Editing a minibinder against a Streptomyces leucine-rich repeat protein

The target was a leucine-rich repeat domain-containing protein from Streptomyces.

Target sequence: MAMRKIDPEFDRSVTRAIGHGFPVTAQECESVTELVMQRVRDLGPIADFRSLERLIMVGCDPVSVRRIESLAKLRMLSIEDSALRDISGIESLPILNFSMPRDFVADIEPLLHVPTLLQVDVTGNPLSDVSYQEIIPKLVEKGCRVQFSQELEWRVTVRLQAAGVGVACYESARGYRLCRPGLGLTDAPQYGHPVITKEDAEGLLKGDPEESLRFFS

Starting binder sequence: GVEDLIDKTWKEFGEDAIVHKFFETYKLIFLLDNPILYADINLEEGTVSIFIPYKGSNFENPLEGVDPDDIHTVSLEDVDEIISTIKKLKAEA

Folding the sequences together gives this model.
Amino acid sequence: MAMRKIDPEFDRSVTRAIGHGFPVTAQECESVTELVMQRVRDLGPIADFRSLERLIMVGCDPVSVRRIESLAKLRMLSIEDSALRDISGIESLPILNFSMPRDFVADIEPLLHVPTLLQVDVTGNPLSDVSYQEIIPKLVEKGCRVQFSQELEWRVTVRLQAAGVGVACYESARGYRLCRPGLGLTDAPQYGHPVITKEDAEGLLKGDPEESLRFFS
Amino acid sequence: GVEDLIDKTWKEFGEDAIVHKFFETYKLIFLLDNPILYADINLEEGTVSIFIPYKGSNFENPLEGVDPDDIHTVSLEDVDEIISTIKKLKAEA
């Protein structure tokens, strides 16, 4: 079997959890109940961490949740400011809390099939009309607490990403903010989200989608 | 406010601090040299609770199993004290 190269950022995360990096033993992997990751592009041997109860990923490059679908003890999952697009397979996870803000997800129907789900955050995603208008109310009806974008920032996000501009819009206490999820446009996707006005956001619904990029220094 | 705390946290700690928001609860996660440290922001109470999470905790109640004497609660208005408290706990860990 070929030696698997470990993503340096994954190695760093494991070092914080175990006290040293790879190589690690199966027993060491099984001792880990939580991992916090930044800028990980390759989840490598994540499935070996079978005791994970909490996983927080920020600015990571998982397009899907397939690499973690076997984590049978996972209760809290956060994938933030990341390249997540496809949550198929989430239904195999016993998660109570799922935070997926500022990703590239359009279809959240799989969330209806997670029987343990108590709370979910889908803000800053380019949700399809079905997901926004039909799936969110169905989740609420089932007793799930759902955090989601208001219509203005949702429609801005959908428009920008449909045009191939990897920018999302979300509401903050200072007005609105723009962000560049994942590692395609920045190596620090969580940091430095520019504040824009409501008028700026409304302008992004009508003007050139590429203008959104000019708010980033 | 919370936005001020977040901005100053990133200026002081850079990418070693993750902002995790879930509903009205913000959590600053400090990627320290073992262990990880959390700062839970309670907007309703106007406070920040700083602690090391207990392994095997209930995800609905992340403070479950944490000794109340090991929870450091600071007013959200006192951003400099919050930053100072985090630095102190980092030095002691």
């Amino acid at each position: 079997m070929a030696m698997r190269k470990i993503d340096p950022e994954f190695d760093r995360s494991v070092t914080r959890a175990i006290g040293h990096g790879f190589p690690v033993t199966a027993q060491e992997c099984e001792s880990v109940t939580e991992l916090v990751m930044q800028r990980v592009r390759d989840l490598g041997p994540i499935a070996d961490f079978r005791s994970l109860e909490r996983l927080i990923m920020v600015g990571c490059d998982p397009v899907s949740v397939r690499r973690i679908e076997s984590l049978a003890k996972l209760r809290m999952l956060s994938i933030e400011d990341s390249a997540l697009r496809d949550i198929s397979g989430i239904e195999s996870l016993p998660i109570l809390n799922f935070s997926m803000p500022r990703d590239f997800v359009a279809d959240i129907e799989p969330l209806l099939h997670v029987p343990t789900l108590l709370q979910v955050d889908v803000t800053g995603n380019p949700l399809s009309d079905v997901s926004y208008q039909e799936i969110i109310p169905k989740l609420v009806e089932k007793g799930c607490r759902v955090q989601f974008s208001q219509e203005l920032e949702w429609r801005v996000t959908v428009r920008l990403q449909a045009a191939g501009v990897g920018v999302a819009c979300y509401e903050s206490a200072r007005g609105y903010r723009l962000c560049r999820p994942g590692l395609g446009l920045t190596d620090a996707p969580q940091y430095g989200h520019p504040v824009i006005t409501k008028e700026d956001a409304e302008g992004l619904l009508k003007g050139d989608p590429e203008e959104s990029l000019r708010f980033f220094s | 406010g919370v936005e001020d705390l977040i901005d100053k946290t990133w200026k002081e700690f850079g990418e070693d601090a993750i902002v995790h928001k879930f509903f009205e609860t913000y959590k600053l996660i400090f990627l320290l040299d073992n262990p990880i440290l959390y700062a839970d922001i309670n907007l309703e109470e106007g406070t920040v609770s700083i602690f090391i999470p207990y392994k095997g905790s209930n995800f609905e109640n992340p403070l479950e199993g944490v000794d109340p004497d090991d929870i450091h609660t600071v007013s959200l208005e006192d951003v400099d004290e919050i930053i100072s408290t985090i630095k102190k706990l980092k030095a002691e860990a």

Nothing was measured in a laboratory: every structure and every effect described here was a computer prediction.

1. With V19R, predicted affinity fell below that of the starting binder, our first baseline. In the binder's first strand, V19 had made a backbone hydrogen bond to target Q190. The arginine lost that bond and sat close to target R102, so repulsion between positive charges was a likely cause. The baseline kept its valine.

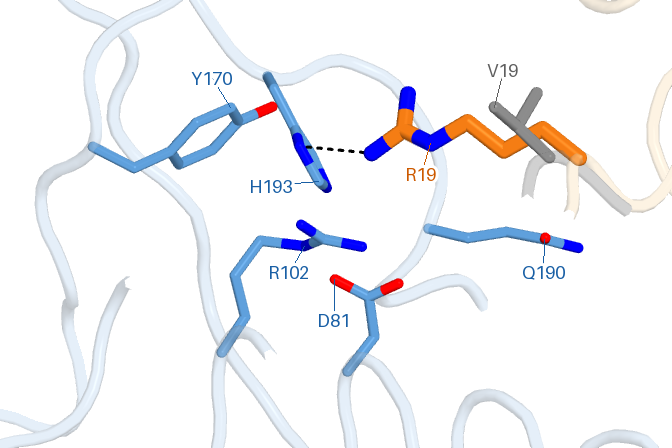
V19R is shown near target R102, Q190 and H193, with the old side chain gray, the new one orange and target residues blue. In every panel, a dashed line is a polar contact in that particular model; the text goes by what most predictions agree on, which may be fewer bonds.

2. Upon I18S, the complex was predicted to form less readily. Binder I18, also in the first strand, had rested against target V58, whereas serine made a hydrogen bond to target Q38. Binder F22 and F23 lost some packing too. A new polar bond apparently could not pay for the lost hydrophobic contact, and the edit was dropped.

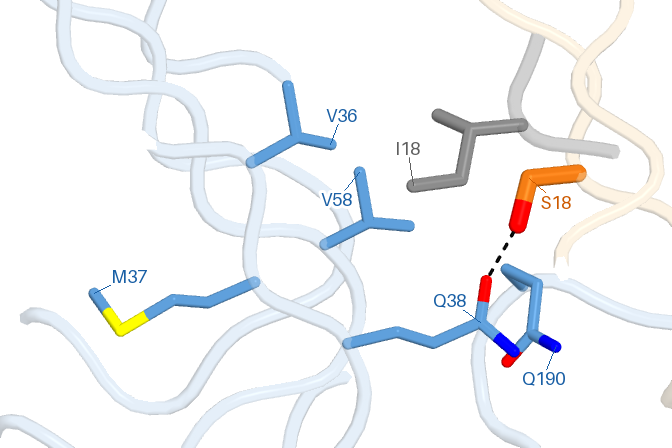
I18S is shown with target V36, Q38 and V58.

3. Modeling suggested that, upon W10R, the binder lost much of its affinity. From the first helix, W10 had lain against target Q190 and Y191. Arginine still touched Y191 and even hydrogen-bonded to the backbone of Q190, so the contacts alone hardly explained so large a loss. Trading a broad ring for a flexible, positively charged chain may have been the problem. Tryptophan stayed.

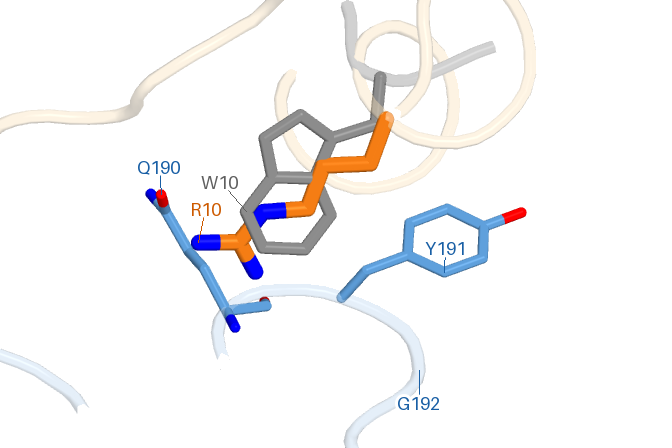
W10R is shown beside target Q190, Y191 and G192.

4. For predicted binding, Y38D was detrimental. In the binder's third strand, a hydrogen bond from tyrosine to target E34 gave way to a salt bridge from aspartate to target R16. The binder also shifted, with its F22 leaving target Q119 and D121 and its F23 leaving target R145. That disturbance may have outweighed the new charge pair, and the baseline stood.

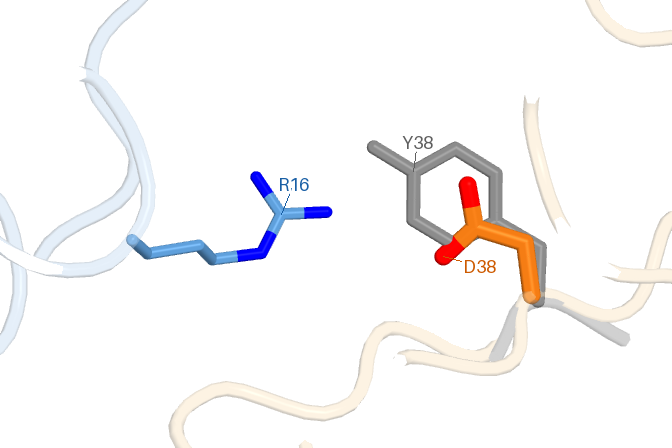
Y38D is shown with target R16, the old binder laid onto the new pose.

5. When the binder underwent E77D, its complex was expected to form more readily. Neither acid at this loop position kept any lasting contact with the target. Elsewhere, binder E60 gained a hydrogen bond to target N97, while binder E15 lost a backbone hydrogen bond to target Q38. How the shorter side chain helped was unclear, but this design became the baseline.

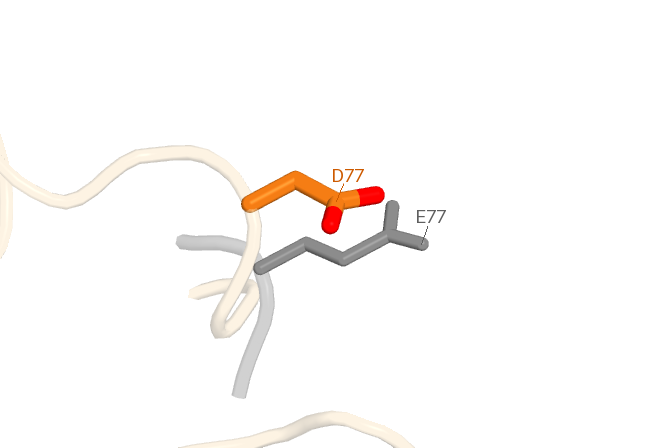
E77D is shown with no target residue close enough to draw.

6. With E24K, predicted affinity decreased. Binder E24, in a loop, had formed a salt bridge with target R145, and lysine found no stable partner. The neighboring binder F23 also lost its backbone hydrogen bond to target Q147. Reversing the charge probably removed an attraction that steadied this loop, so the edit was set aside.

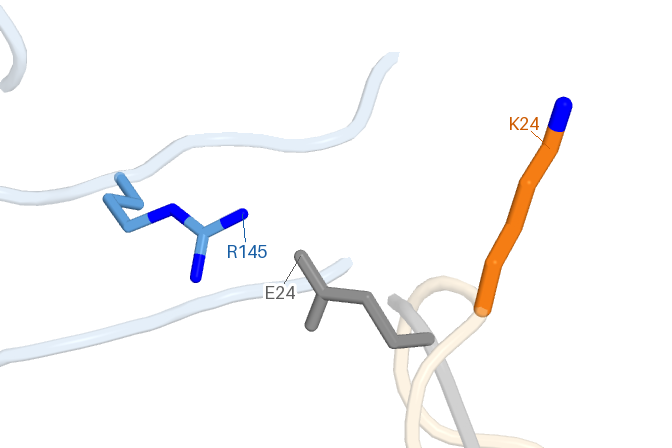
E24K is shown beside target R145.

7. Upon E60S, the modelled complex formed less readily. From another binder loop, E60 had leaned on target M76 and hydrogen-bonded to target N97. Serine did neither, presumably because it was too short to reach, and binder N58 also came away from target R54. The baseline kept E60.

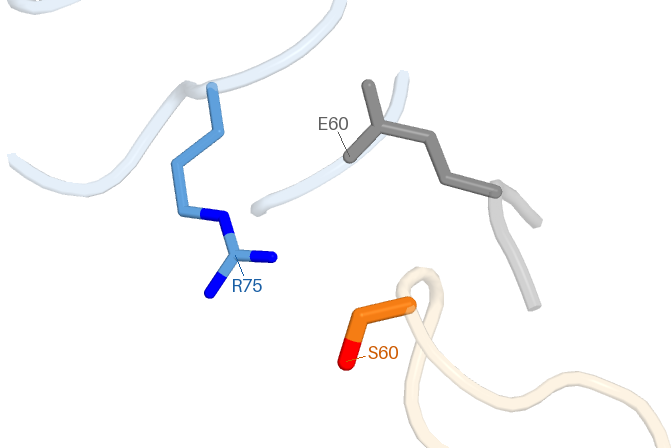
E60S is shown with target R75, the old binder laid onto the new pose.

8. Modeling suggested that, upon E60L, the binder lost affinity. Leucine preserved the packing against target M76 and added contact with target R54, but its side chain could not hydrogen-bond to target N97. Together with the serine result, this suggested that the position needed both reach and a polar tip. Glutamate again remained.

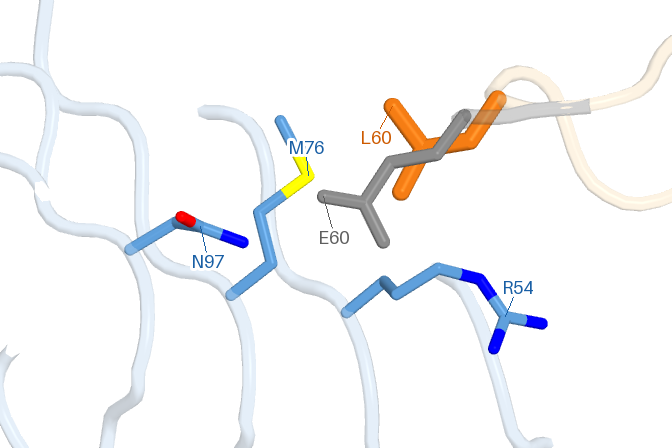
E60L is shown among target R54, M76 and N97.

9. For predicted binding, L32Q+P53A was beneficial. Binder L32, in a loop, had only grazed target R16, whereas Q32 made a backbone hydrogen bond to it. Position 53, in the binder's fourth strand, had no persistent target contact before or after. Binder E15 regained its bond to target Q38, and binder N58 gained one to target R54. The backbone may have settled more favorably, though neither edit could be credited alone. Both joined E77D in the baseline.

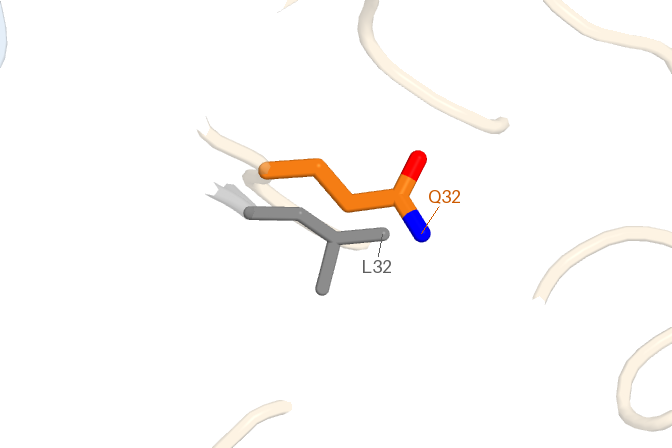
L32Q is shown with no target residue near enough to draw.

10. When the binder underwent F22L, its complex was predicted to form far less readily. In the first strand, F22 had spread its ring across target N97, F98, S99, Q119, V120 and D121. Leucine reached only N97. Being hydrophobic was apparently not enough for a patch that suited a large, flat side chain, and F22 was retained.

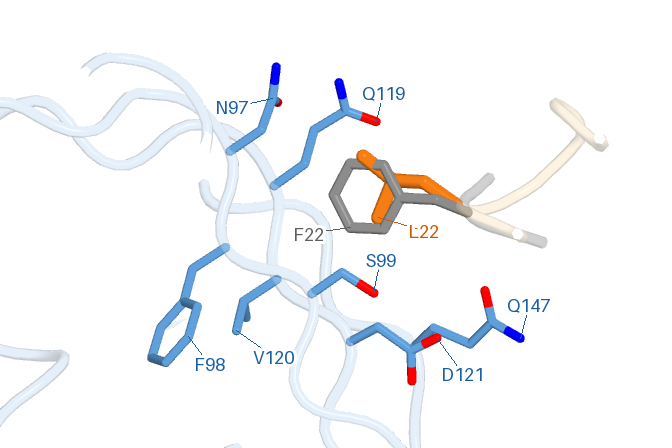
F22L is shown against target N97, F98, S99, Q119, V120 and D121.

11. With E3Y+F23N, predicted affinity dropped sharply. In the binder's first helix, tyrosine gave up the salt bridge from E3 to target R177 and the hydrogen bonds to target S172 and A173. Binder F23, in a loop, had covered target Q119, V120, R145, V146 and Q147, while asparagine offered only hydrogen bonds to Q119 and R145. Binder F22 lost packing as well. The missing charge, the missing ring or both could have been responsible, and neither edit was kept.

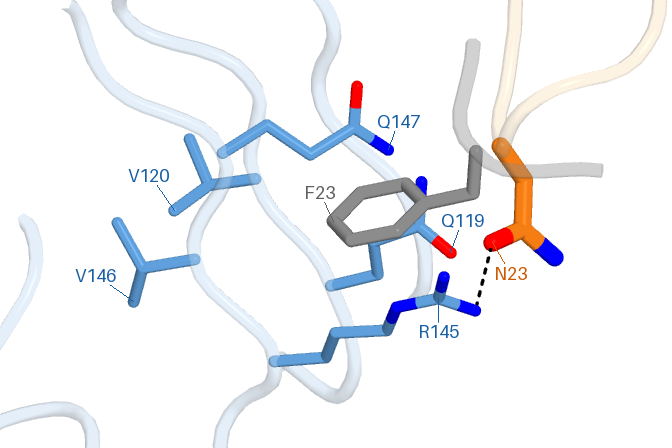
F23N is shown with target Q119, V120, R145, V146 and Q147.

12. Upon H20Y, the modelled complex formed much less readily. Binder H20, in the first strand, had touched and hydrogen-bonded to target E80. Tyrosine lay against target V36 and I56 instead, and the binder moved, taking its W10 away from target G192 and H193. The longer side chain probably did not fit the polar site that histidine occupied. The baseline was unchanged.

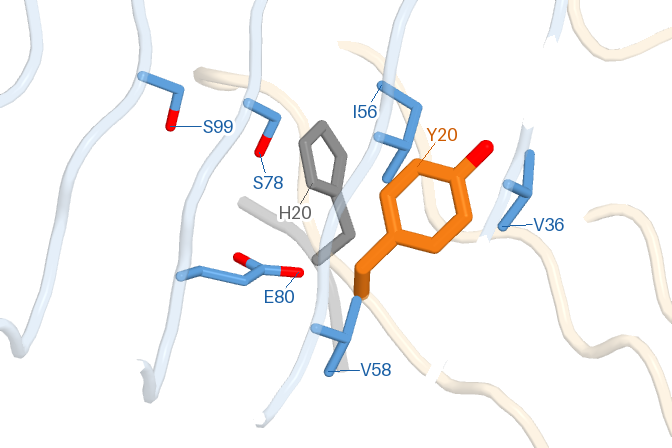
H20Y is shown with target V36, I56 and E80.

13. Modeling suggested that, upon F22M, the binder lost affinity. Methionine held on to target S99, Q119 and V120, but not N97, F98 or D121. It covered more of the patch than leucine had, which was consistent with its smaller penalty. Still, a flexible chain seemed an incomplete substitute for the ring, and phenylalanine stayed.

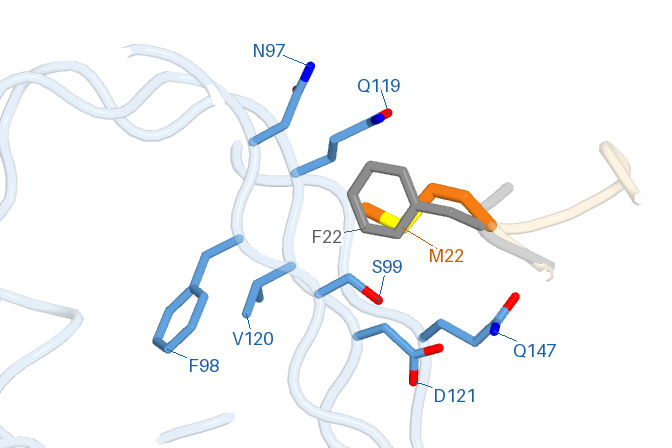
F22M is shown against target N97, F98, S99, Q119, V120 and D121.

14. For predicted binding, P35A was beneficial. This binder loop proline had made no lasting target contact, and alanine merely brushed target R16. Elsewhere, hydrogen bonds were rearranged: some disappeared, while new ones linked binder E3 to target R174, binder A17 to target Q190 and binder S57 to target E34. Removing proline's constraint may have let the backbone adjust, since the direct contact explained little. The edit entered the baseline.

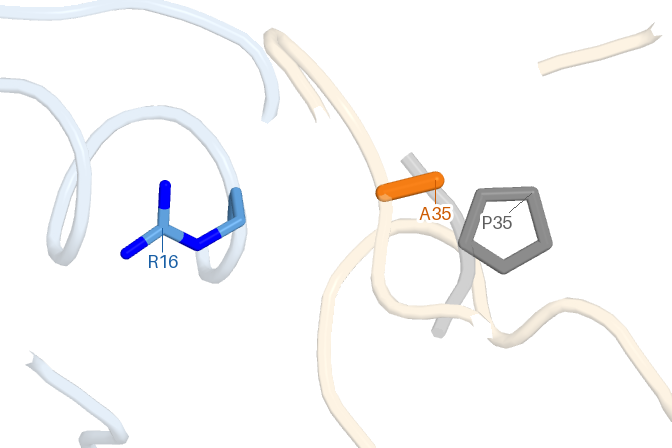
P35A is shown near target R16.

15. When the binder underwent G14V, its complex was expected to form far less readily. Binder G14 had sat in a loop, just touching target Y191. The valine design could not be placed reliably on the target, so there were no new contacts to interpret. A branched side chain may have crowded the site or strained a turn suited to glycine. The edit was discarded.

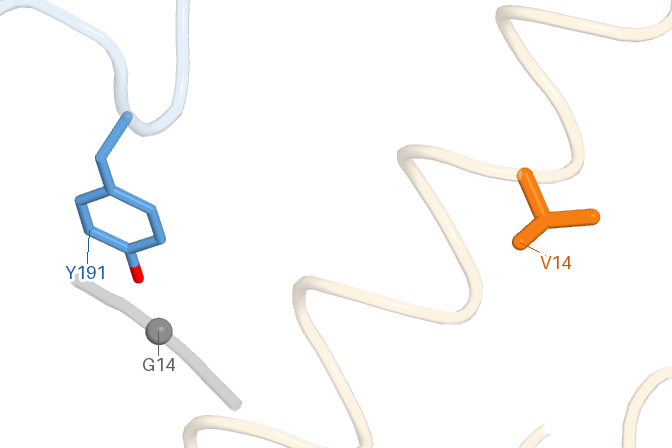
G14V is shown with target Y191, the variant laid onto the earlier design's pose.

16. With W10Y, predicted affinity stayed about the same. In this baseline, binder W10 touched target R177, Y191, G192 and H193. Tyrosine kept Y191 and hydrogen-bonded to the backbone of target Q190. Arginine had made those same contacts in an earlier baseline and fared far worse, suggesting that an uncharged aromatic ring was what mattered. With no gain, the baseline kept W10.

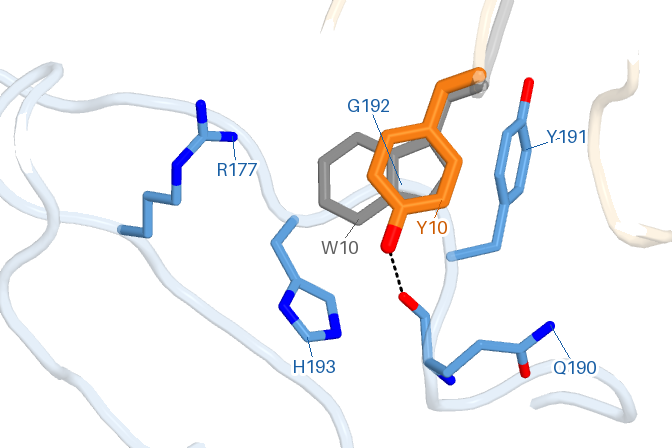
W10Y is shown among target R177, Q190, Y191, G192 and H193.

17. Upon F59G, the complex was predicted to form less readily. Binder F59, in a loop, had nestled against target I56 and M76 and made a backbone hydrogen bond to target E34. Glycine made only a backbone hydrogen bond to target R54. Uncovering the hydrophobic patch, and perhaps loosening the loop, likely caused the loss. F59 remained.

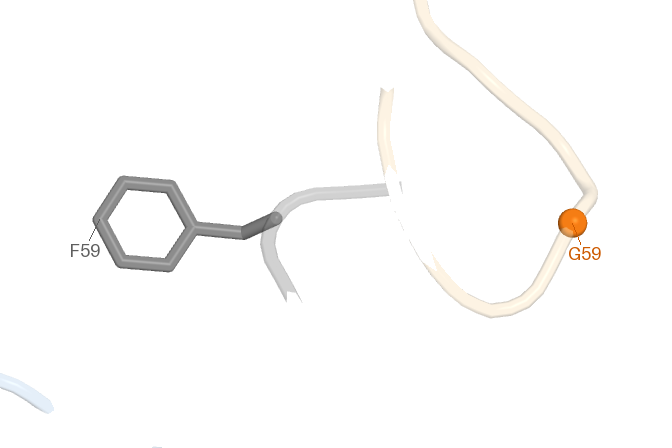
F59G is shown with the old binder laid onto the new pose and no target residue close enough to draw.

18. Modeling suggested that, upon L31Y+E60K, the binder lost a great deal of affinity. In the second strand, L31 had contacted target R16, V36, M37 and Q38. Tyrosine kept R16 and V36 and hydrogen-bonded to the V36 backbone, but left M37 and Q38. Binder K60 lost target M76 and N97 and only skimmed target R54. This fitted the earlier losses at position 60, although the two edits' shares could not be separated. Neither was carried forward.

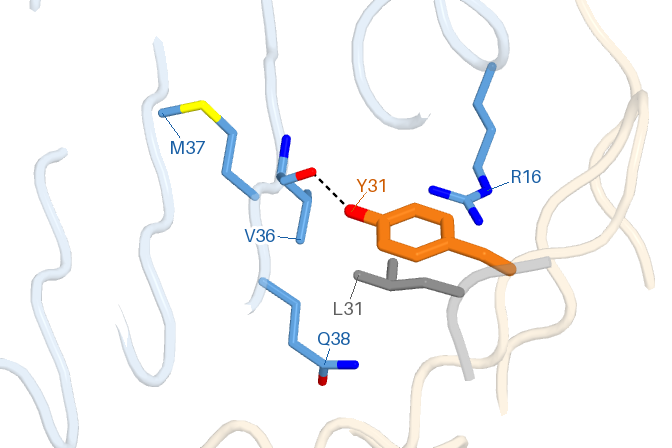
L31Y is shown with target R16, V36, M37 and Q38.

The best design overall was design 14, which carried L32Q+P35A+P53A+E77D. It was predicted to bind far better than the starting binder, with a confidently modelled interface.

Final binder sequence: GVEDLIDKTWKEFGEDAIVHKFFETYKLIFLQDNAILYADINLEEGTVSIFIAYKGSNFENPLEGVDPDDIHTVSLDDVDEIISTIKKLKAEA

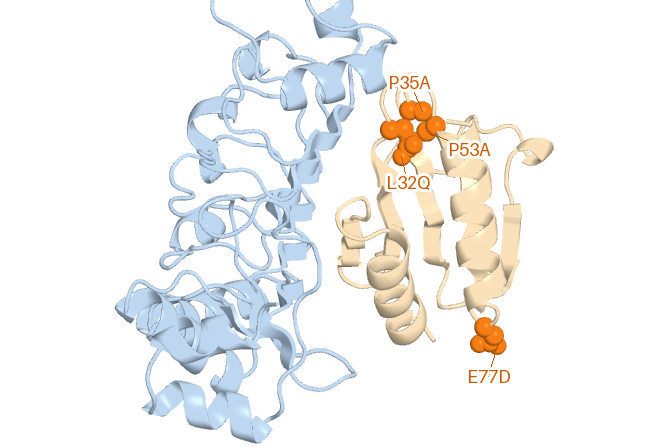
The whole final complex is shown with the target pale blue, the binder pale orange and the side chains that differ from the start as orange spheres.

So what did this target want? The predictions favored broad aromatic side chains on the binder: phenylalanine at 22 across the target patch around S99 and V120, phenylalanine at 59 on target I56 and M76, and tryptophan or tyrosine at 10 against target Y191. They also favored hydrophobic isoleucine at 18 on target V58, along with well-matched polar partners: histidine at 20 for target E80, glutamate at 24 for target R145 and glutamate at 60 for target N97. Binder E3, F23 and L31 looked worth keeping too, though each was edited only as part of a pair.

The predictions disfavored positive charge at binder positions 10, 19 and 24, valine in place of G14, tyrosine at 20, and trading I18 or Y38 for a small polar side chain, even when a new bond appeared. The gains came from positions that had little or no direct contact, so the favored course was to preserve the main contacting side chains and adjust the scaffold around them.